User: How can an antibody grip a site where greasy aromatic rings lie among charged and polar side chains? The target is a YbjN domain-containing protein from Bacteroidales.

Target sequence: MRQEEIVNEIIKKCGNAEIIPSMGWHFMYNGRNFFYITGKDDGMIRFCIPHLVKADGYDVTQLSEAINDTNRSVKFIKVVKLDCGSVSLNYDHKTSPDETAADIVSHIITALDFASAYLLNKLKRK

Starting Fv: VH: QVQLQESGPGLVKPSQTLSLTCSFSGFKLTGREVGVGWIRQPSGKGLEWLAHILYNDDKSYNPSLKSRLTISKDTSKNQVSLKITSVTAADTAVYFCAHIKFIVYYFDYWGQGTLVTVSS VL: DIQMTQSTSSLSASVGDRVTITCRASQSIANGLNWYQQKPGKAVKLLIYYASNLASGVPSRFSGSGSGTDYTLTISSLQQEDFATYFCQQGYNPSTTFGQGTKLEIK

A model of the two together, with the target as the first chain:
């Protein structure tokens, strides 16, 4: 699966994509910043939403419980608190020979958007 | 082309166990991101979700019925089964099986349904 | 234990009308809302998933909107074949629930 095919599906679903040299592609969907992180062709695709929230804006226990609940409840998504205090979401997908970009890109974007809204919903309830 | 077909006993006596089988084609439960669920509909009433089972054997049950429900799969036969113990007239319904997509759980393909009547 | 409420059980409209059907969740479901169509003697059909995504083969006159607890299904120009019962369902939780349904009748 080629980078060009993935970017074409991003543009088809989201209407935009901007190359970020040495990193990948930035695009907007539902008011959020998404990145498609490019690398060597190793059969892996990474999409992420960086900096969804800052940890210092929340009680430590509340944030930890919300992150854990999201990781337990939303499959395939990893919610991580980085050393800088940023909370980011990742979707890593191992491609298979019989998949196309059309089969997976829309799903990955929808999954990350849902997981973001899920985490924020857990944080609002407190 | 995804297809699902329910089979069941048609008539079951009160207190017995209702056994249902969903046979499907066009997908396998060894693939990622798929599952099969059971939904029922009493005559003239709404849809009630019962249970689902995912490709990795994760199971979920309607909390109000959980003690009476057992869902299982036979991946080699492309079948999913549901058992409901201690049935009453309230279990009389059309029973559907459906293909599930998740991360947000939704039922994209449904069988035609099978009527089960609980009567003495 | 998320309850889904469709406040209108039956709705009458004419061919060509714009129709809206509403669904309310007992808590925020983060756009994890889906819509289904059921006609007598037919298999249940998915219309909308994840609040606003049109399912494959569904006519563009169908659309979904909403957020949080309040969601709507809209038919922009009602057709004769749209006479059916419509259900919302939350997929936010693996323990999923349906609304009670809204029957759409043609005047």
């Amino acid at each position: 699966m080629r980078q060009e095919e993935i970017v074409n599906e991003i543009i088809k679903k989201c209407g935009n994509a901007e190359i970020i040299p040495s990193m990948g592609w930035h695009f907007m969907y539902n008011g959020r910043n998404f990145f498609y992180i490019t690398g060597k062709d190793d059969g892996m695709i990474r999409f992420c939403i960086p900096h969804l929230v800052k940890a210092d804006g929340y009680d430590v226990t509340q944030l930890s419980e919300a992150i854990n609940d999201t990781n337990r409840s939303v499959k395939f998504i990893k919610v991580v608190k980085l050393d800088c205090g940023s909370v980011s979401l990742n979707y890593d997908h191992k491609t298979s020979p019989d998949e196309t970009a059309a089969d997976i890109v829309s799903h990955i974007i929808t999954a990350l958007d849902f997981a973001s809204a899920y985490l924020l919903n857990k944080l609002k309830r407190k | 082309q995804v297809q699902l077909q329910e089979s069941g006993p048609g008539l079951v006596k009160p207190s017995q166990t209702l056994s249902l089988t969903c046979s499907f084609s066009g997908f396998k439960l060894t693939g990622r991101e798929v599952g099969v669920g059971w939904i029922r509909q009493p005559s003239g009433k709404g849809l009630e979700w019962l249970a689902h089972i995912l490709y990795n054997d994760d199971k979920s049950y309607n909390p109000s019925l959980k003690s009476r429900l057992t869902i299982s799969k036979d991946t080699s036969k492309n079948q999913v089964s549901l058992k409901i113990t201690s049935v009453t007239a309230a279990d009389t319904a059309v029973y559907f099986c459906a293909h599930i997509k998740f991360i947000v759980y939704y039922f994209d393909y449904w069988g035609q349904g099978t009527l089960v009547t609980v009567s003495s | 234990d998320i309850q889904m409420t469709q406040s209108t059980s039956s709705l009458s409209a004419s061919v060509g009308d714009r129709v809206t059907i509403t669904c309310r969740a007992s808590q925020s479901i983060a756009n994890g809302l889906n819509w289904y169509q059921q006609k007598p003697g037919k298999a249940v059909k998915l219309l909308i998933y994840y609040a606003s995504n049109l399912a494959s083969g569904v006519p563009s006159r169908f659309s979904g909107s909403g957020s949080g607890t309040d969601y709507t299904l809209t038919i922009s120009s009602l057709q004769q074949e749209d006479f059916a019962t419509y259900f919302c369902q939350q997929g936010y939780n693996p323990s999923t629930t349906f609304g009670q349904g809204t029957k759409l009748e043609i005047k």

Expert: It has to cover the rings closely while giving any polar group it buries a partner. All structures and binding changes here are computed predictions, not measurements. Numbering is sequential along each chain; antibody residues carry VH or VL, and the rest are the target's.

User: What does VH Ile103→Phe do in the first round?

Expert: VH Ile103, in CDR-H3, nestles against Lys75, Phe76, His107, Ala111 and Phe114. Predicted binding is weaker with phenylalanine, so the starting design stays. The variant cannot be placed reliably on the target; the ring may be too bulky for this niche.

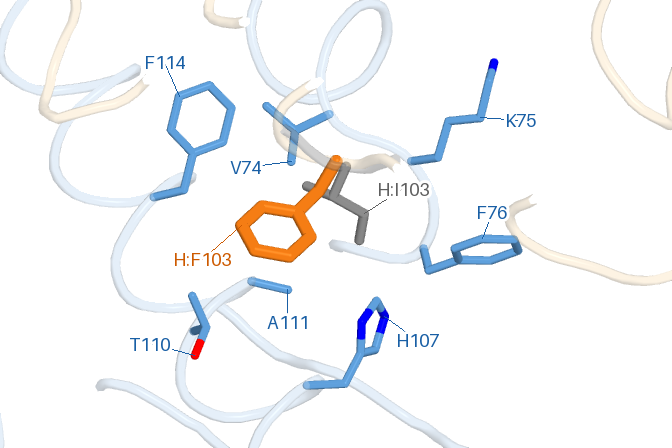
VH Ile103→Phe, with the old side chain gray, the new one orange and target residues, including Phe76, His107 and Phe114, blue. In every panel, a dashed line is a polar contact in that particular model; some don't hold up in repeat predictions, and the text doesn't count them.

User: And its neighbor, VH Phe102→Ile?

Expert: The phenylalanine rests on Lys75 and Phe76. Predicted affinity rises, making this the best design so far. Isoleucine touches the same residues, so the contacts don't explain the gain, though a smaller side chain may fit more easily.

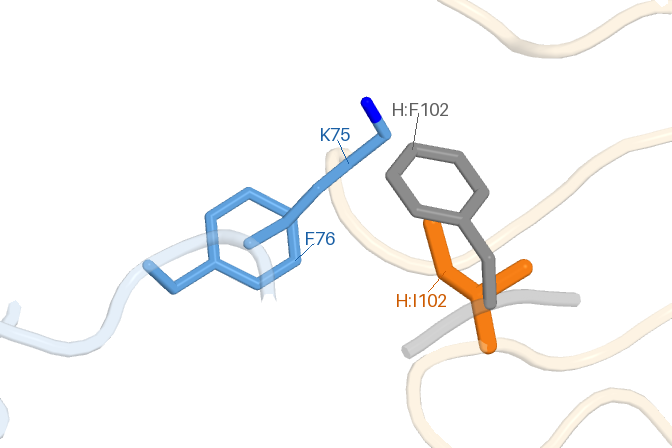
VH Phe102→Ile beside target Lys75 and Phe76.

User: What about VH Val104→Pro?

Expert: This CDR-H3 valine leans on Phe114. The change is predicted to weaken binding and is dropped. Proline makes no lasting contact, and VH Ile103 loses touch with Lys75, suggesting that the loop shifts in this design.

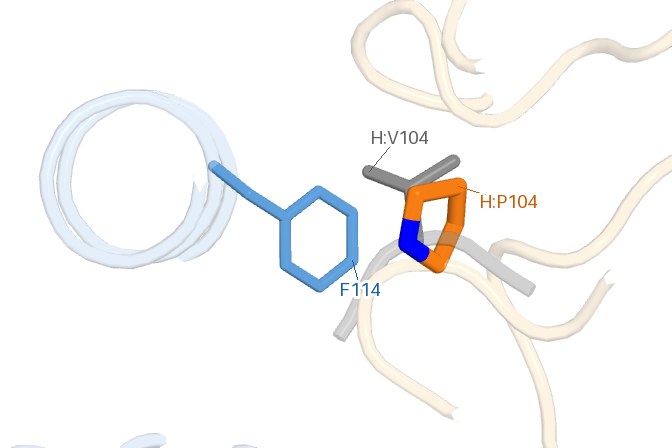
VH Val104→Pro beside target Phe114.

User: How does VH Ile102→Glu fare?

Expert: The isoleucine lies against Lys75 and Phe76. Predicted binding is about the same, so isoleucine stays. Glutamate keeps that packing and forms a salt bridge with Lys75, whose benefit may be offset by the cost of stripping water from the charges.

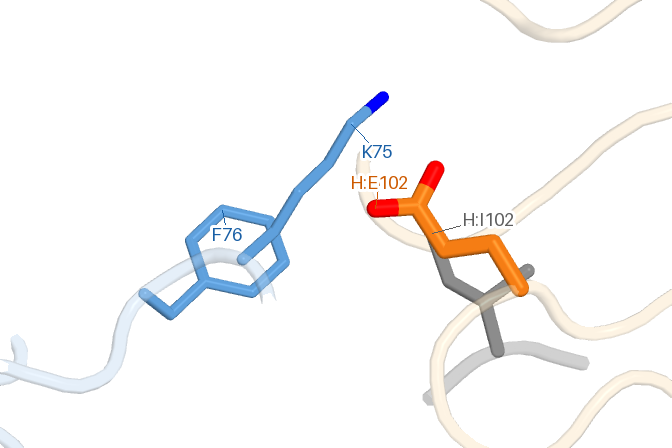
VH Ile102→Glu with target Lys75 and Phe76.

User: And VH Ile102→Thr?

Expert: This replaces the same isoleucine on Lys75 and Phe76. Predicted affinity holds steady, and the change is not kept. Threonine only grazes both, while VH Arg32 gains contact with His93. Tight packing here seems dispensable.

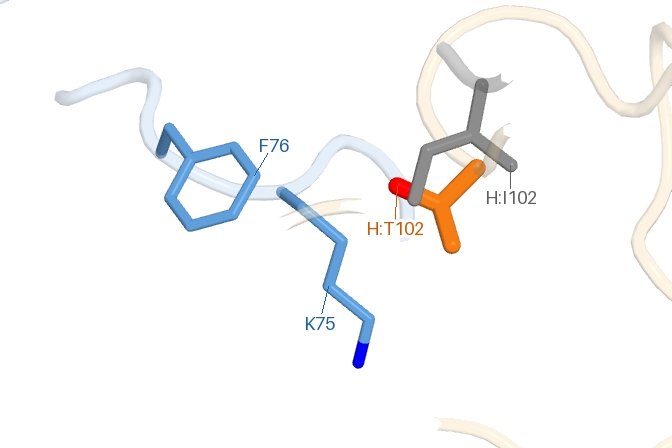
VH Ile102→Thr with target Lys75 and Phe76.

User: What happens with VH Val104→Ile?

Expert: Valine's partner is Phe114. There is little difference in predicted binding, so valine remains. Isoleucine meets the same ring, and VH Glu33 gains a hydrogen bond to Tyr91. The extra carbon apparently adds little.

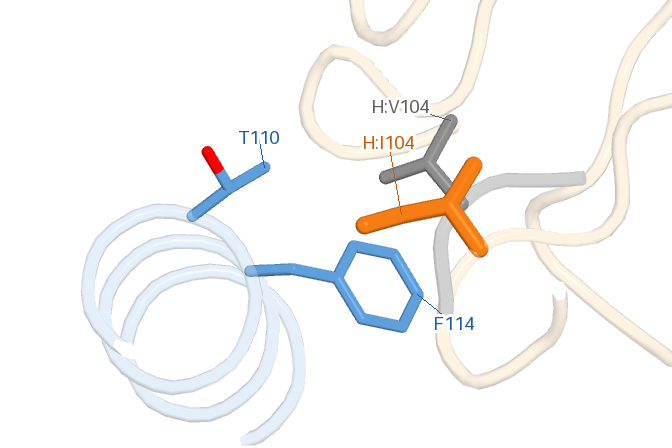
VH Val104→Ile near target Thr110 and Phe114.

User: What about VH Glu33→His + VL Tyr50→Ser?

Expert: VH Glu33, in CDR-H1, touches and hydrogen-bonds to His107. VL Tyr50, in CDR-L2, covers Thr110, Asp113 and Phe114, hydrogen-bonding to Asp113 and the Phe114 backbone. The pair leaves predicted binding roughly unchanged and is set aside. Histidine still rests on His107, but serine merely brushes Thr110. The contacts don't explain why so much can be lost without a penalty, and neither change is tested alone.

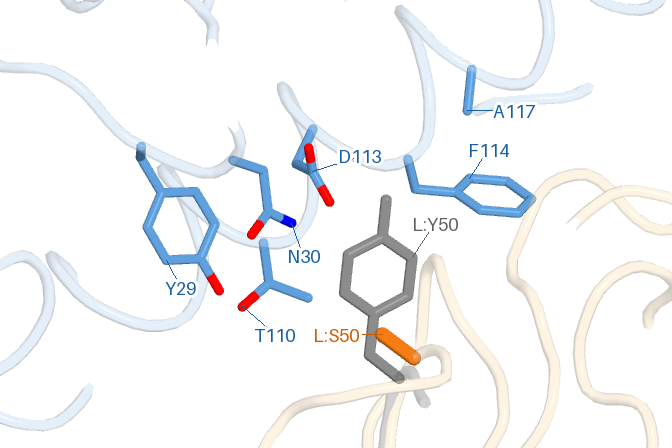
VL Tyr50→Ser near target Thr110, Asp113 and Phe114.

User: And VH Arg32→Leu?

Expert: In the best design so far, this CDR-H1 arginine lies on Phe76. Predicted affinity falls, so arginine stays. Leucine also reaches Phe76, which hints that arginine's charge or length matters beyond that contact.

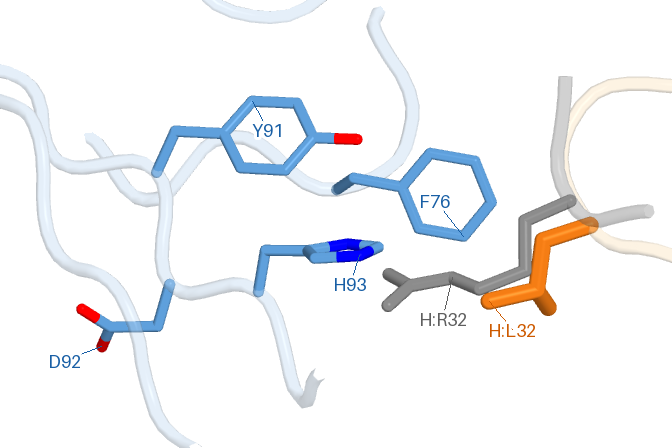
VH Arg32→Leu near target Phe76, Asp92 and His93.

User: What does VH Glu33→Tyr do?

Expert: Glutamate sits against His107 and hydrogen-bonds to it. Predicted binding is stronger, and tyrosine is carried forward. It packs against Phe76 and His107 and hydrogen-bonds to Tyr91 and His93, while VH Arg32 leaves Phe76. A ring tipped with a hydroxyl probably suits this aromatic yet polar patch.

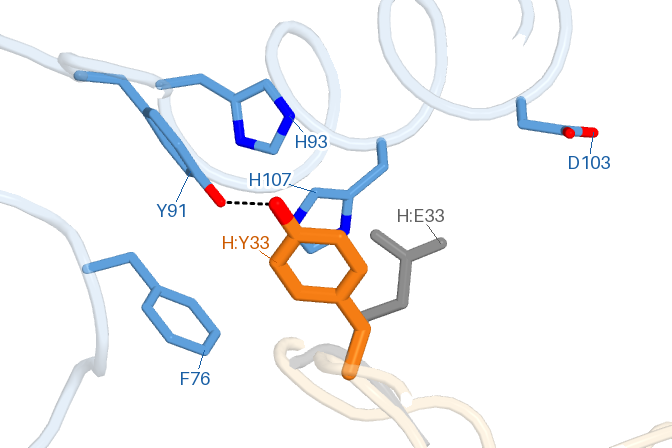
VH Glu33→Tyr among target Phe76, Tyr91, His93 and His107.

User: How about VH Ile103→Leu?

Expert: The isoleucine now contacts Val74, Lys75, Phe76 and Ala111. Leucine is predicted to weaken binding and is not adopted. It keeps those partners and adds His107, so lost contacts are not the explanation. Isoleucine's branching close to the backbone may fit better.

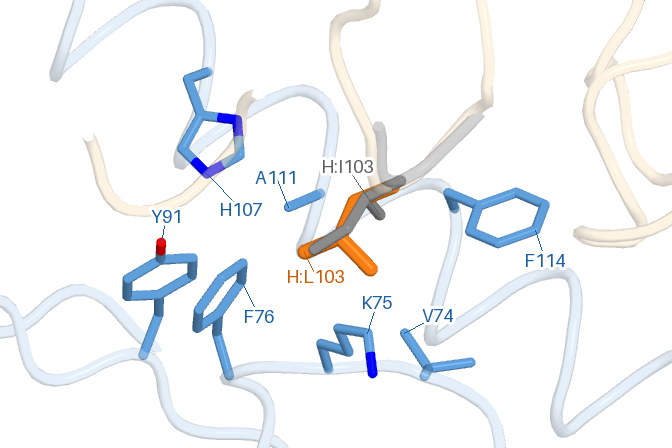
VH Ile103→Leu among target Val74, Lys75, Phe76, His107 and Ala111.

User: What comes of VH Leu54→Asp + VH Asn56→Asp?

Expert: Both CDR-H2 residues only skim Lys75. Predicted affinity rises, and the pair joins the best design so far. VH Asp54 forms a salt bridge with Lys75, while VH Asp56 has no stable contact in this model. VH Arg32 regains Phe76, VH Tyr33 loses it, and VH Ile102 leaves Lys75. Negative charge around the lysine probably helps, though neither change can be credited alone.

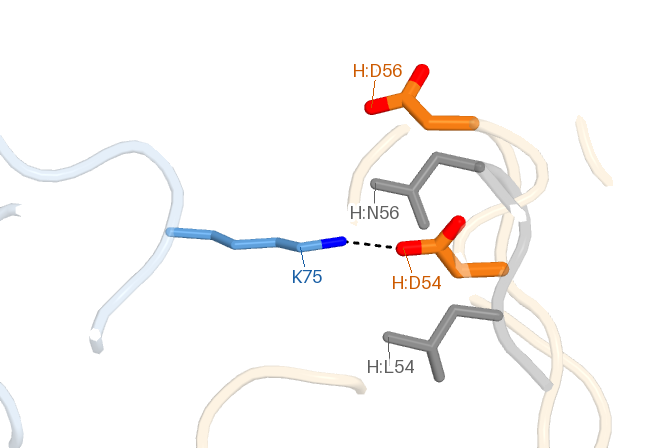
VH Leu54→Asp + VH Asn56→Asp near target Lys75.

User: And VL Tyr92→Leu?

Expert: This CDR-L3 tyrosine lies against Phe114 and Tyr118. Predicted binding is far weaker, so tyrosine stays. No dependable bound arrangement emerges; leucine may be a poor substitute for a flat ring against these aromatics.

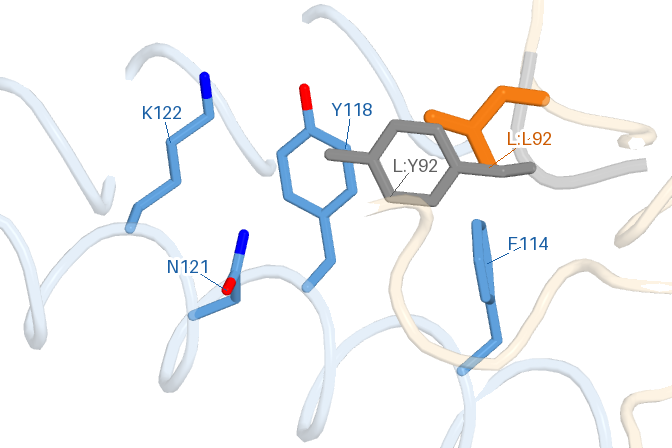
VL Tyr92→Leu near target Phe114, Tyr118 and Asn121.

User: What does VH Val104→Pro do in the present design?

Expert: Valine still rests on Phe114. This time proline is predicted to strengthen binding, and it is kept. It now contacts Phe114, and the VL Ser28 backbone gains a hydrogen bond to Asn121. The changes adopted at VH 33, 54 and 56 since the earlier round may position the loop so that proline's rigidity helps.

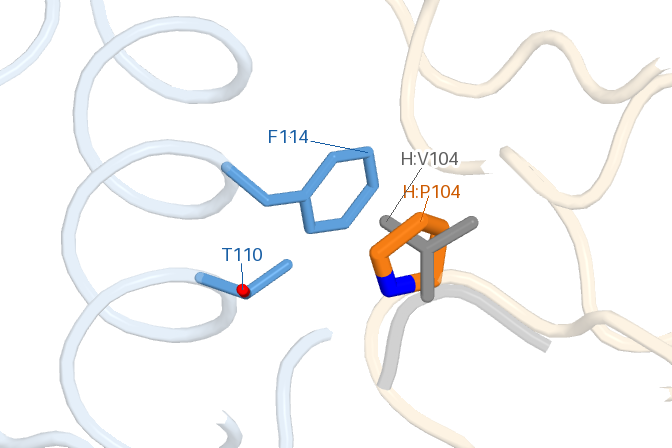
VH Val104→Pro near target Thr110 and Phe114.

User: How does VL Asn31→Arg fare?

Expert: This CDR-L1 asparagine has no consistent partner on the target. Predicted affinity hardly moves, so it remains. Arginine touches Asn30 and forms a salt bridge with Asp113, but also approaches the target's Arg32, and repulsion may cancel the gain. Elsewhere, VL Tyr49 gains a hydrogen bond to Ser106, and the VL Ser28 backbone loses its bond to Asn121.

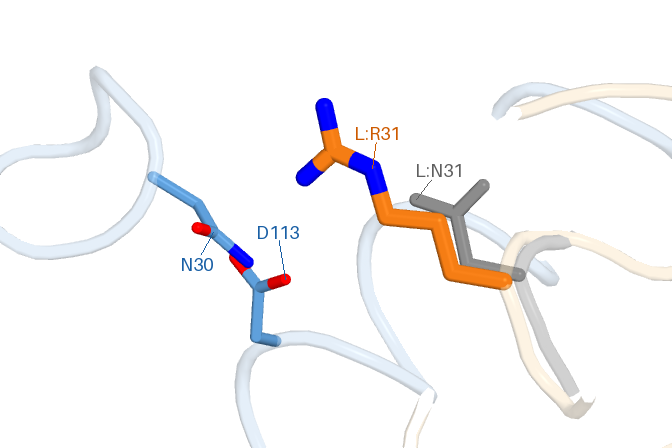
VL Asn31→Arg near target Asn30 and Asp113.

User: What about VL Tyr92→Phe?

Expert: The tyrosine meets Phe114 and Tyr118 and now hydrogen-bonds to Asn121. Predicted affinity falls, and the change is dropped. Phenylalanine preserves the packing, but Asn121 loses its bonds to the hydroxyl and to the VL Ser28 backbone. The hydroxyl therefore seems to matter as well as the ring.

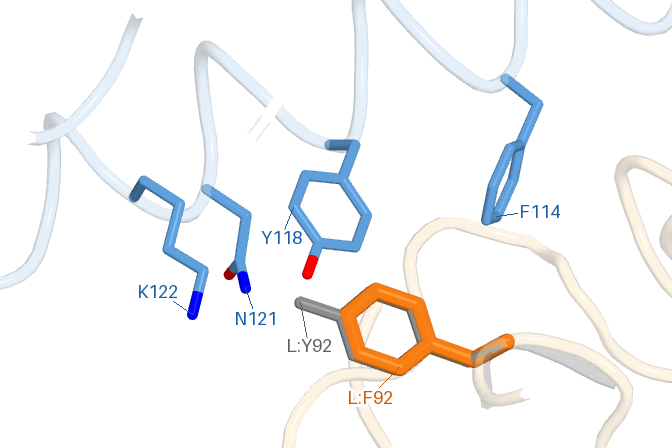
VL Tyr92→Phe near target Phe114, Tyr118 and Asn121.

User: And VL Ile29→Tyr?

Expert: This CDR-L1 isoleucine scarcely reaches Phe114. Predicted binding is much weaker, so isoleucine is retained. Tyrosine's contact is just as marginal and offers no explanation; its bulk may distort the loop from within.

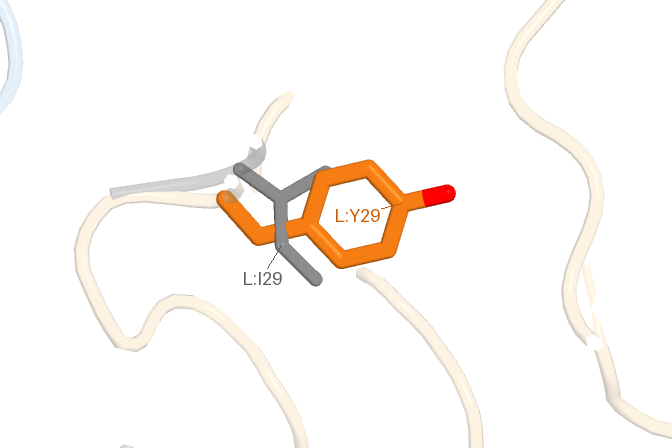
VL Ile29→Tyr, with no target residue near enough to be drawn.

User: What does VL Asn53→Ser do?

Expert: This CDR-L2 asparagine hydrogen-bonds to the target's Tyr29. Predicted binding is essentially level, and asparagine stays. Serine makes only glancing contact with that tyrosine, and the VL Ser28 backbone bond to Asn121 disappears, suggesting that neither bond is crucial.

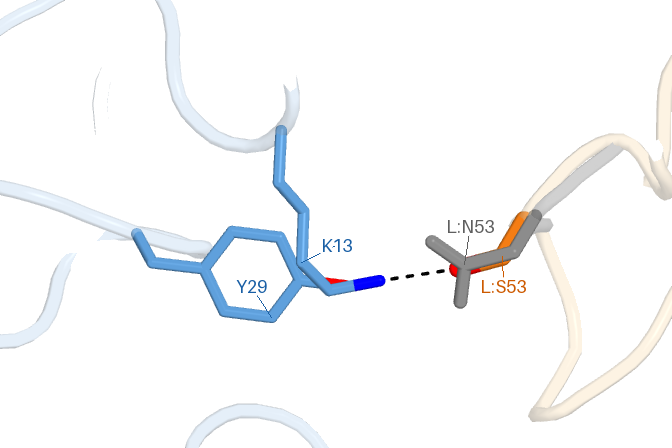
VL Asn53→Ser near target Lys13 and Tyr29.

User: Which design ranks highest overall?

Expert: The one carrying VH Glu33→Tyr + VH Leu54→Asp + VH Asn56→Asp + VH Phe102→Ile + VH Val104→Pro. Its predicted binding is far stronger than the starting design's, and its interface is modelled with confidence. In this model VH Asp54, VH Asp56 and VH Asp58 all form salt bridges with Lys75, and VH Tyr33 lies against the target's Ile104 and His107.

Its sequence: VH: QVQLQESGPGLVKPSQTLSLTCSFSGFKLTGRYVGVGWIRQPSGKGLEWLAHIDYDDDKSYNPSLKSRLTISKDTSKNQVSLKITSVTAADTAVYFCAHIKIIPYYFDYWGQGTLVTVSS VL: DIQMTQSTSSLSASVGDRVTITCRASQSIANGLNWYQQKPGKAVKLLIYYASNLASGVPSRFSGSGSGTDYTLTISSLQQEDFATYFCQQGYNPSTTFGQGTKLEIK

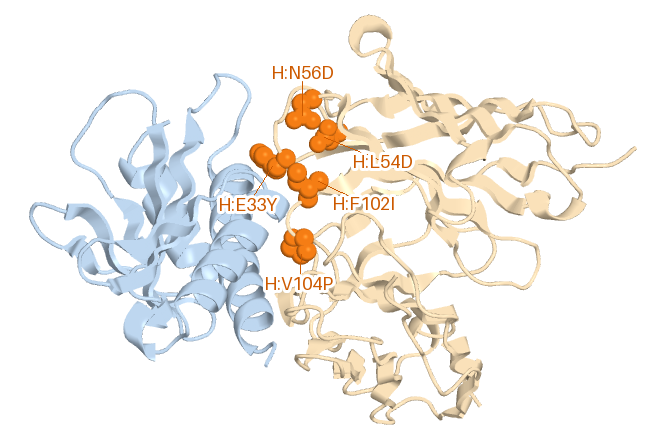
The whole complex, with the target pale blue, the antibody pale orange and side chains that differ from the start as orange spheres.

User: So what does this target want from a binder?

Expert: The predictions favor a compact hydrophobic CDR-H3, with VH Ile103 reaching from Val74 and Phe76 to Ala111 and Phe114. VH 102 does better with isoleucine, glutamate or threonine than with phenylalanine. VH 104 suits a small nonpolar residue on Phe114, with proline helping only once CDR-H1 and CDR-H2 have changed.

Around that center, they favor an acidic CDR-H2 facing Lys75, arginine at VH 32, tyrosine at VH 33 beside His107, and tyrosine at VL 92, with its ring on Phe114 and Tyr118 and its hydroxyl on Asn121. VL Tyr50 covers the surface around Asp113, though its importance is unsettled.

They disfavor phenylalanine or leucine at VH 103 and VL 92, leucine at VH 32, and tyrosine at VL 29. Extra salt bridges from VH 102 or VL 31 bring no predicted gain, so each added charge needs weighing against its surroundings.